# A nanobody against Rhizobium quinol monooxygenase YgiN

The target was the quinol monooxygenase YgiN from Rhizobium.

Target sequence: MLIAIVDFIVAPESRDAVVARLLQDSKAIRAMEGNLAFSPYVDPVDEKAVRVWHEWRDVEHFRAYTASEIFKQLGLVLRPLMKAPPVSRRMMSEVLETVA

Starting nanobody, numbered sequentially rather than by an antibody scheme: EVQLLESGGGEVQPGGSLRLSCAASGFTLSDYDMHWYRQAPGKQREWVSTIYYDGGIMYAESVKGRFTISRDNAKNTLYLQMSSLRAEDTAVYYCARSDDWINIADVWGQGTLVTVKP

Backbone model:
């Protein structure tokens, strides 16, 4: 499974709008083939920080997402609000254990 | 076949200027987001500047007002004009290409060394 973590910085006054747009798109992204998770998060201390956690079955499904119209349109909205290009880390992983 | 080649690095005195070039081959530079990064000895690679495919430009705070990113689409070449250079600007400078807005570079140059002598 692929896990991607995207971190970026926005002006504090823009963060709610950024999270709202990510939430708006998250339903459609979660419906895409091979998506296992897609969630925005905020840092409780750094009011400028936004993180997106997303999981995909494999690299192929992830690349289909980054080639999608929804991904491109999301970028057109978010990019002007960012203070620097986002940092994305992409990891191949497997779940060792789930404890509930 | 897809390549980036930096040039224009060298030694310079504090307060001096250099222009770095990055020649792209195997792709049309203006179809992609293009970046400059730098890496000082013993440090992590750090983002410097970006020019997006649509022409939008961003700079790291540490270089804003001193560095200018530009491109020449007819020559398929990316530039970084550096002025008011400081000792902390000493690094290997890399150009990079990305094909998405989350800025994961898929092509890197080999780098060009900039040394600002104390």
């Amino acid at each position: 499974m692929l896990i991607a973590i995207v971190d970026f910085i926005v002006a504090p006054e823009s963060r709610d709008a950024v999270v709202a747009r990510l939430l708006q798109d998250s339903k459609a992204i979660r419906a895409m083939e091979g998506n296992l998770a897609f969630s925005p998060y905020v840092d409780p201390v750094d009011e400028k920080a936004v993180r997106v956690w997303h999981e995909w079955r494999d690299v192929e499904h992830f690349r289909a997402y980054t080639a999608s119209e929804i991904f491109k349109q999301l970028g057109l909205v978010l990019r002007p609000l960012m203070k620097a290009p986002p940092v994305s880390r992409r990891m191949m992983s497997e779940v060792l254990e789930t404890v509930a | 076949e897809v390549q980036l080649l930096e040039s224009g690095g060298g030694e310079v005195q504090p307060g001096g200027s250099l222009r770095l070039s990055c020649a792209a081959s195997g792709f049309t530079l203006s179809d992609y987001d293009m970046h400059w990064y730098r890496q000082a000895p013993g440090k992590q690679r750090e983002w410097v500047s970006t020019i997006y495919y649509d022409g939008g430009i961003m700079y790291a705070e540490s270089v804003k007002g001193r560095f200018t990113i530009s491109r020449d689409n007819a020559k398929n070449t990316l530039y970084l004009q550096m002025s008011s250079l400081r000792a902390e600007d000493t690094a290997v400078y890399y150009c990079a290409r990305s094909d998405d807005w989350i800025n994961i570079a898929d092509v890197w140059g080999q780098g060009t060394l900039v040394t600002v002598k104390p």

Every structure and binding outcome described here was computed, not measured.

## The CDR2 and CDR3 loops

The predicted outcome of replacing the binder's Thr50 with Tyr and Asp100 with Gly was a loss of binding. In the starting design, which served as the template, Thr50 grazed target Pro85 and Asp100 rested against target Phe71. The variant could not be placed reliably on the target, so neither added bulk in CDR2 nor a more flexible CDR3 could be singled out. Both replacements were dropped.

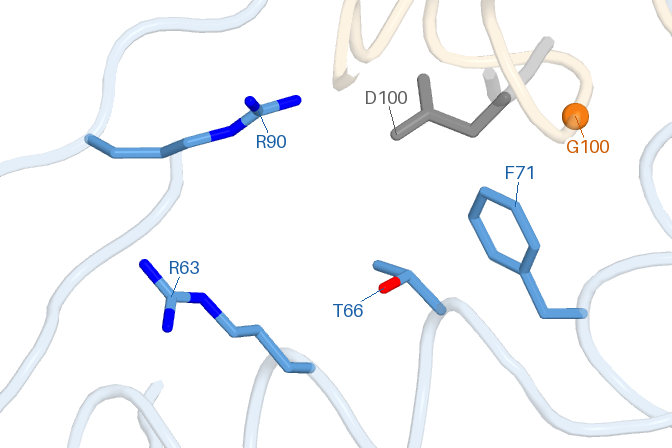
Asp100 to Gly near target Phe71 and Arg90, with the old side chain gray, the new one orange and target residues blue. The close-ups each come from a single predicted structure, whose polar contacts are dashed; a bond that most other predictions lack is treated as absent in the text.

Put simply, Tyr52 to Ile with Asp54 to Tyr made the binder stick less tightly in the prediction. Both original CDR2 residues engaged target Arg79, the ring by packing and the carboxylate through a salt bridge. Removing two natural partners of arginine plausibly explained the loss, although the variant's pose was uncertain. The template stood.

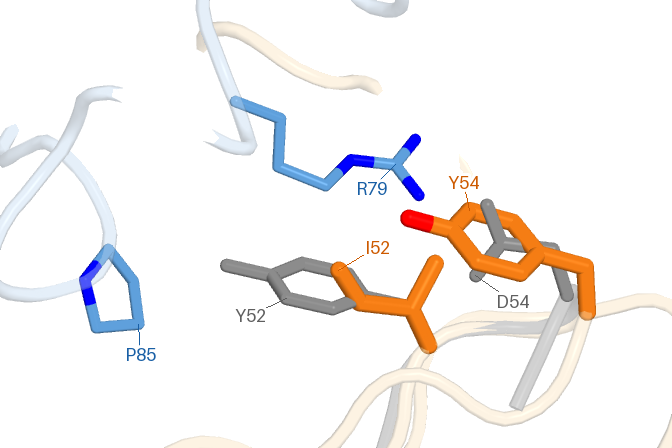
Tyr52 to Ile and Asp54 to Tyr, laid onto the earlier pose, beside target Arg79 and Pro85.

The variant combining Gly56 to Ala with Asn103 to Ala was predicted to bind far more tightly than the template, and succeeded it. Ala56 brushed target Arg79, whereas glycine had no lasting contact. Position 103 exchanged packing against target Pro85 for a light touch on Arg90, and the binder's neighboring Ile102 gained a backbone hydrogen bond to target Ser88. A smaller residue may have let CDR3 settle against that strand, though neither replacement was tested alone.

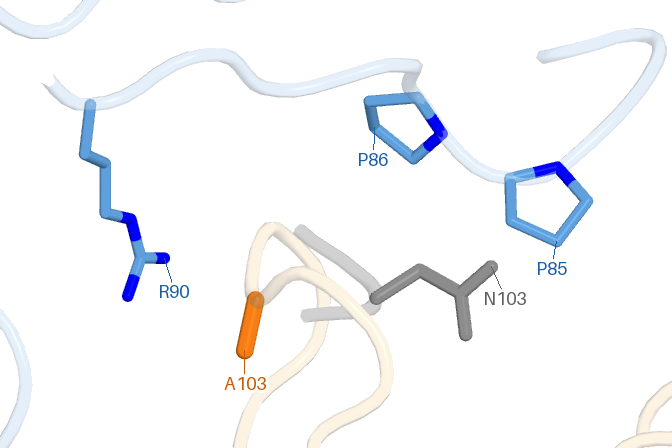
Asn103 to Ala beside target Pro85, Pro86 and Arg90.

## CDR3 along the target's strands

Ile57 to Thr with Ile102 to Leu left the modelled hold far looser, and was discarded. Position 57 had no steady contact either way. Leu102 still met target Val6 and Phe71 but lacked isoleucine's backbone hydrogen bonds to Ser88 and Arg90, while the binder's Trp101 left target Pro86. Moving the side-chain branch may have shifted the loop.

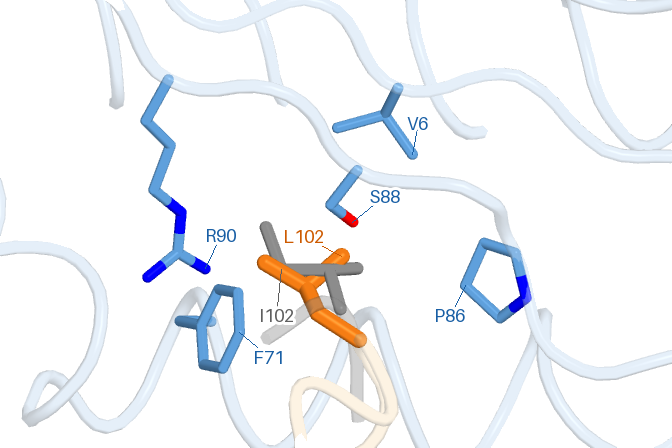
Ile102 to Leu among target Val6, Phe71, Ser88 and Arg90.

The computed outcome of Asp100 to Thr with Ala103 to Tyr was a large loss of binding. In the template, which was retained, Asp100 lay against target Phe71 and formed a salt bridge with Arg90, a residue Ala103 just reached. No dependable pose emerged, leaving lost charge and crowding as possible causes.

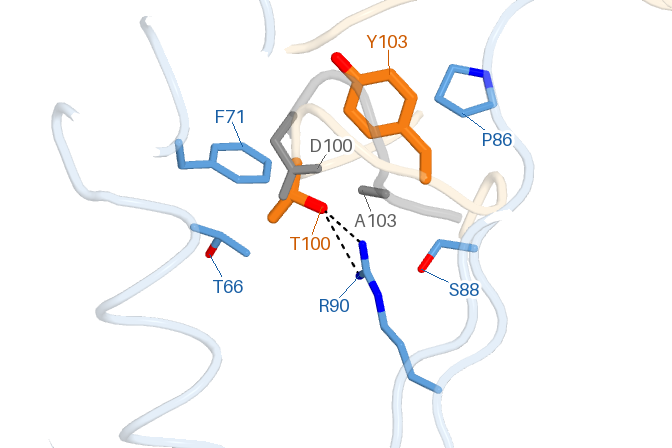
Asp100 to Thr and Ala103 to Tyr near target Phe71, Ser88 and Arg90.

Ile102 to Tyr with Ile104 to Val made the binder stick more tightly in the model, and both entered the template. Tyr102 kept the contacts with target Val6 and Phe71 and the backbone bond to Ser88, though not that to Arg90. It also reached target His54, Phe62 and Tyr65, hydrogen bonding to His54 and Tyr65. A ring tipped with a hydroxyl seemed well suited to this aromatic, partly polar pocket, but position 104, whose packing moved from target Ser88 to Arg90, may also have contributed.

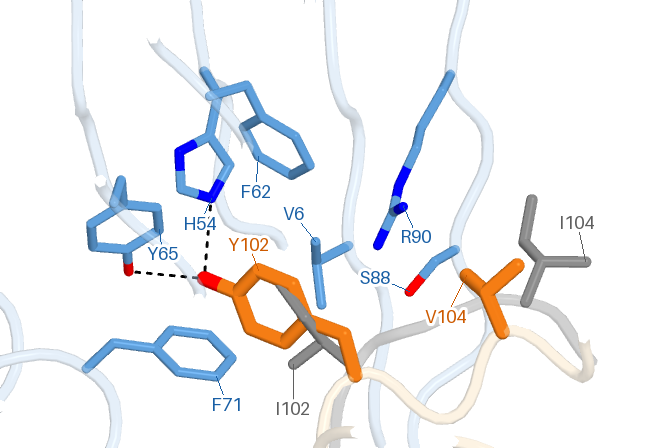
Ile102 to Tyr and Ile104 to Val with target His54, Phe62, Tyr65 and Arg90.

## Around target Arg79 and Phe71

The variant carrying Tyr52 to Val and Tyr53 to Trp was predicted to bind less tightly than the template, and was set aside. Val52 still met target Arg79, but Trp53 lost tyrosine's glancing contact with it. The binder's Met58 and Trp101 parted from target Lys83 and Pro86, respectively, and a salt bridge gained between binder Asp33 and target Arg79 apparently did not compensate.

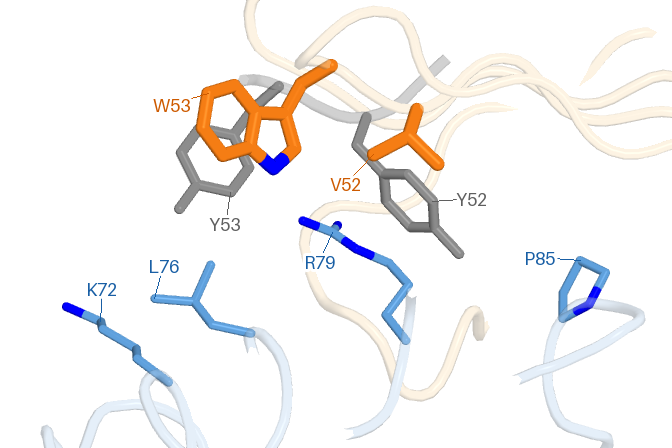
Tyr52 to Val and Tyr53 to Trp near target Leu76 and Arg79.

Asp100 to Leu with Val104 to Ala left the predicted hold far looser, so the template stayed. The original residues lay against target Phe71 and Arg90, respectively. The variant had no trustworthy placement, so its contacts could not explain the loss.

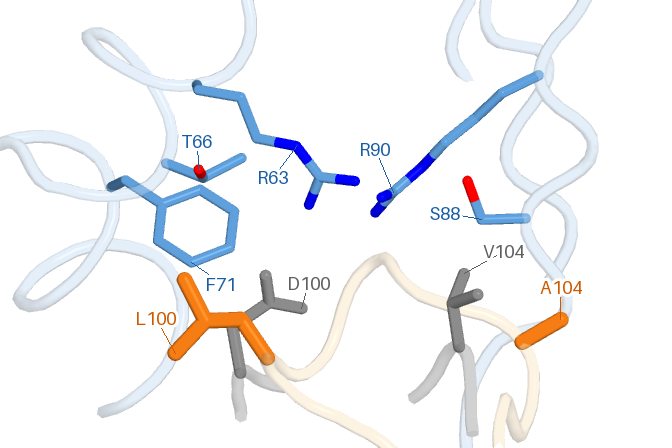
Asp100 to Leu and Val104 to Ala near target Phe71 and Arg90.

The modelled outcome of Thr50 to Trp with Tyr52 to Trp was a large loss of binding, and neither was kept. Trp50 covered target Pro85 and Pro86, where threonine had only grazed Pro85. Trp52 stayed against target Arg79, which gained a salt bridge from binder Asp33. However, binder Trp101 lost target Pro86, suggesting that the added bulk displaced an existing contact.

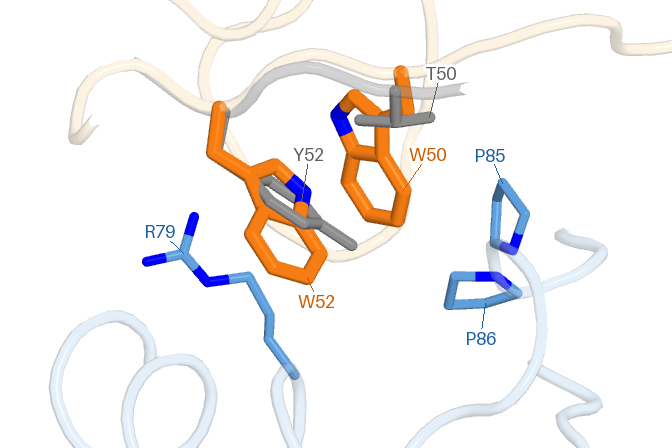
Thr50 to Trp and Tyr52 to Trp beside target Arg79, Pro85 and Pro86.

Put simply, Tyr52 to His with Tyr102 to Phe made the binder stick far less tightly in the prediction, leaving the template unchanged. Phenylalanine lacked the hydroxyl for bonding to target His54 and Tyr65, and histidine offered target Arg79 a smaller ring. Either could have mattered, as the pose was unresolved.

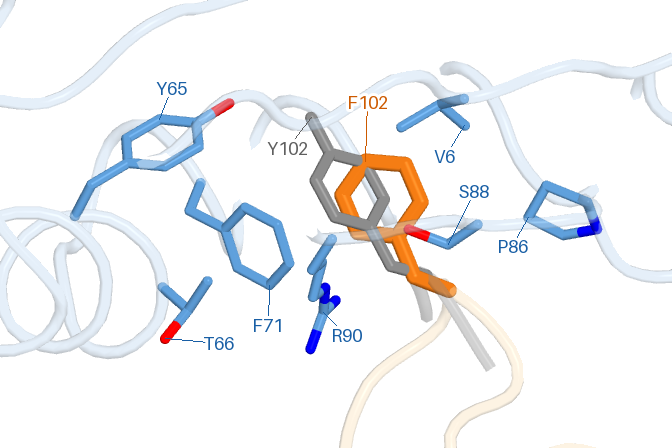
Tyr102 to Phe among target Val6, Tyr65 and Phe71.

The variant with Tyr52 to Phe and Trp101 to Leu formed a far weaker predicted complex than the template, and was dropped. Phe52 preserved the packing against target Arg79. Trp101 had hydrogen bonded to the backbone of target Phe71 and contacted that residue, Leu74, Gly75, Leu78, Arg79, Met82 and Pro86. Leucine, smaller and without a side-chain donor, reached only Phe71 and Arg79. Binder Asp100 also lost target Phe71, and Tyr102 lost target His54, suggesting that tryptophan braced the loop.

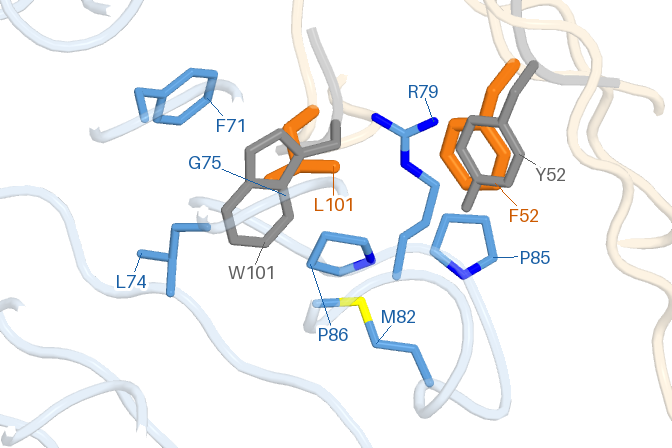
Trp101 to Leu and Tyr52 to Phe with target Phe71, Leu74, Arg79 and Met82.

## The target's helix-to-loop junction and the CDR3 pockets

Met58 to Phe with Asp99 to Glu left the computed hold tighter, and this variant became the template. Methionine had lain along target loop residues Met82, Lys83 and Ala84, whereas phenylalanine settled against Arg79 and Pro80 at the helix end. Its flat ring plausibly suited those side chains. Position 99 had no steady contact before or after, though an indirect contribution remained possible.

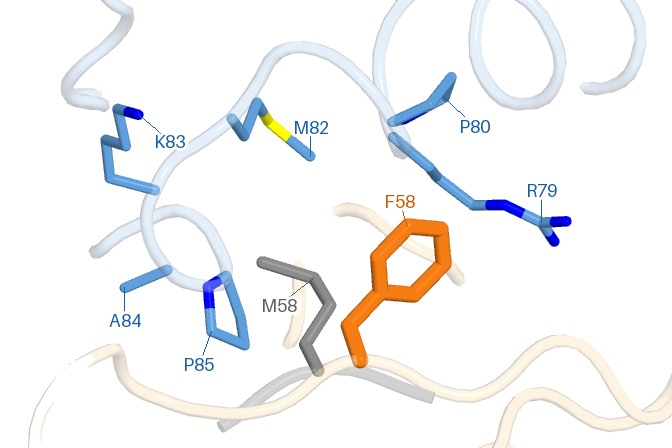
Met58 to Phe beside target Arg79, Pro80, Met82, Lys83 and Ala84.

The predicted outcome of Trp101 to Thr with Tyr102 to Gln was a large loss of binding, and the template remained. Smaller polar groups replaced the rings that had lain on either side of target Phe71. No convincing pose was found, probably because those pockets needed larger partners.

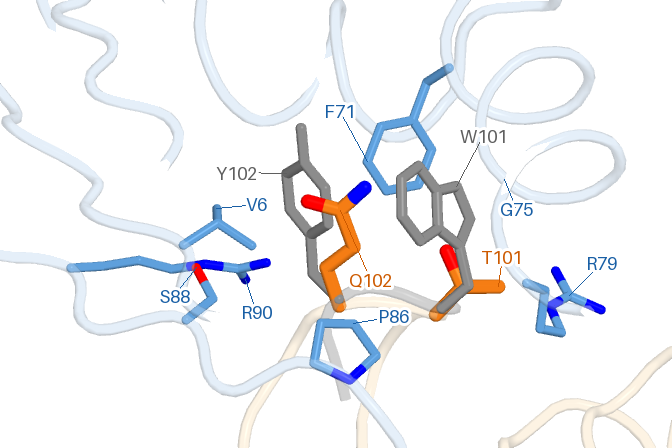
Trp101 to Thr and Tyr102 to Gln near target Val6, Phe71 and Gly75.

Thr50 to Gln with Phe58 to Ile made the modelled binder stick far less tightly, and was not retained. Gln50 met target Pro85 more fully than threonine had, while Ile58 left Arg79 and Pro80 for Ala84. Binder Trp101 lost target Pro86. New contacts from binder His35 to target Pro85 and from Tyr102 to target Thr66 apparently could not offset these changes.

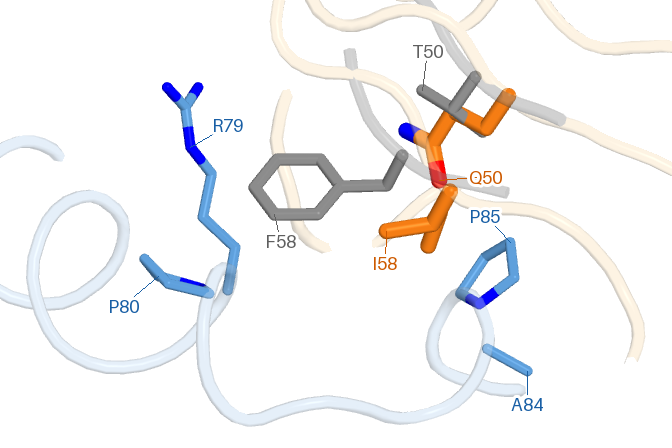
Thr50 to Gln and Phe58 to Ile with target Arg79, Pro80, Ala84 and Pro85.

The variant bearing Tyr102 to Gln and Ala103 to Val was expected to bind far more weakly than the template, which stood. Its placement was uncertain. Glutamine could offer hydrogen bonds but no ring for the aromatic pocket, and valine may have crowded the spot where alanine skimmed target Pro85 and Pro86.

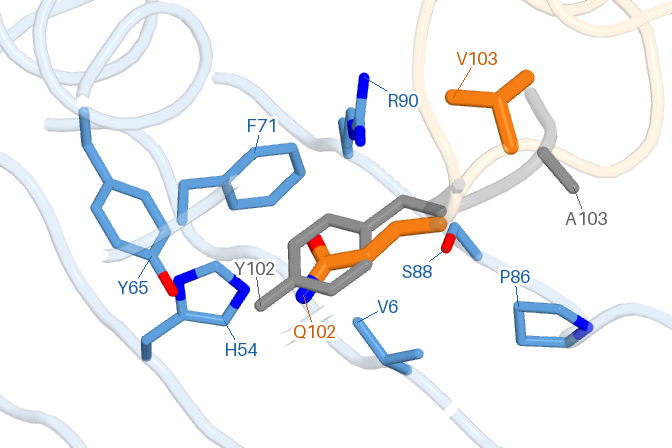
Tyr102 to Gln and Ala103 to Val near target His54, Tyr65 and Pro86.

Phe58 to Gln with Val104 to Lys left the predicted hold far looser, and was discarded. Gln58 traded ring packing for hydrogen bonds to the backbone of target Arg79 and Met82. Lys104 lost valine's contact with target Arg90, perhaps through charge repulsion. Binder Tyr102 gained a backbone bond to that arginine but separated from target Tyr65, and Trp101 again lost target Pro86.

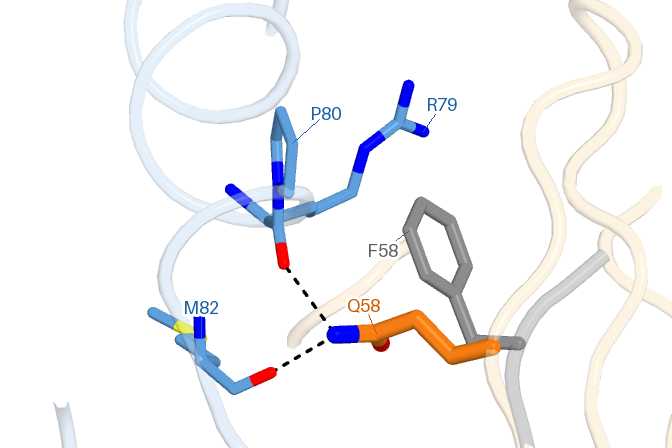
Phe58 to Gln beside target Arg79, Pro80 and Met82.

The computed outcome of Glu99 to Arg with Trp101 to Tyr was a large loss of binding, and neither was adopted. Glu99 had made no lasting contact, whereas Trp101 spanned the target from Phe71 to Pro86. Tyrosine may have filled that surface poorly, but the pose was unreliable and the charge reversal could also have mattered.

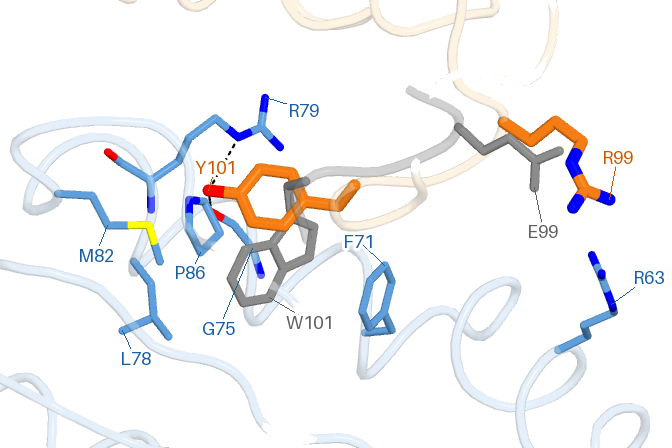
Trp101 to Tyr and Glu99 to Arg near target Arg63, Phe71, Leu78 and Met82.

## The interface as a whole

The best design carried Gly56 to Ala, Met58 to Phe, Asp99 to Glu, Ile102 to Tyr, Asn103 to Ala and Ile104 to Val. It had a confidently modelled interface and was predicted to bind far more tightly than the starting nanobody.

Final sequence: EVQLLESGGGEVQPGGSLRLSCAASGFTLSDYDMHWYRQAPGKQREWVSTIYYDGAIFYAESVKGRFTISRDNAKNTLYLQMSSLRAEDTAVYYCARSEDWYAVADVWGQGTLVTVKP

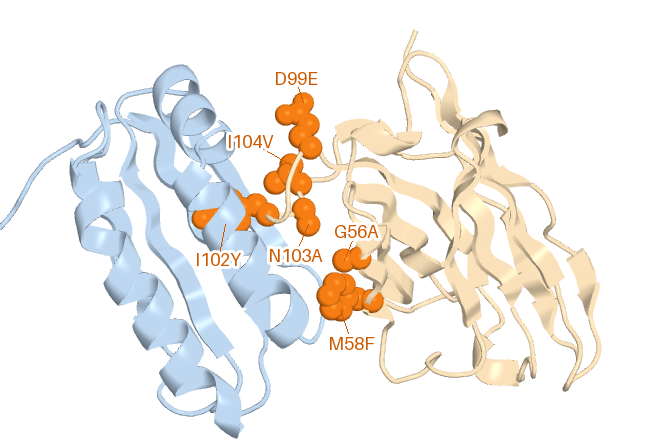
The final complex, with the target pale blue, the binder pale orange and side chains differing from the start as orange spheres.

The predictions favored two aromatic anchors in CDR3: Trp101 against the target's hydrophobic helical surface, and Tyr102 bonding to target His54 and Tyr65 while its backbone held Ser88. Around them, they favored Asp100, a small Ala103 and a compact, nonpolar Val104. In CDR2, aromatic Tyr52 and Phe58 and acidic Asp54 surrounded target Arg79, while framework Trp47 covered target Ala84 and Pro85.

Because replacements came in pairs, these individual preferences remained inferences. The predictions argued against shrinking either anchor, removing the hydroxyl at 102 or the acids at 54 and 100, exchanging Tyr52, and enlarging positions 50 or 103. Variants that drew Trp101 away from target Pro86 consistently fared worse, even when they gained contacts elsewhere.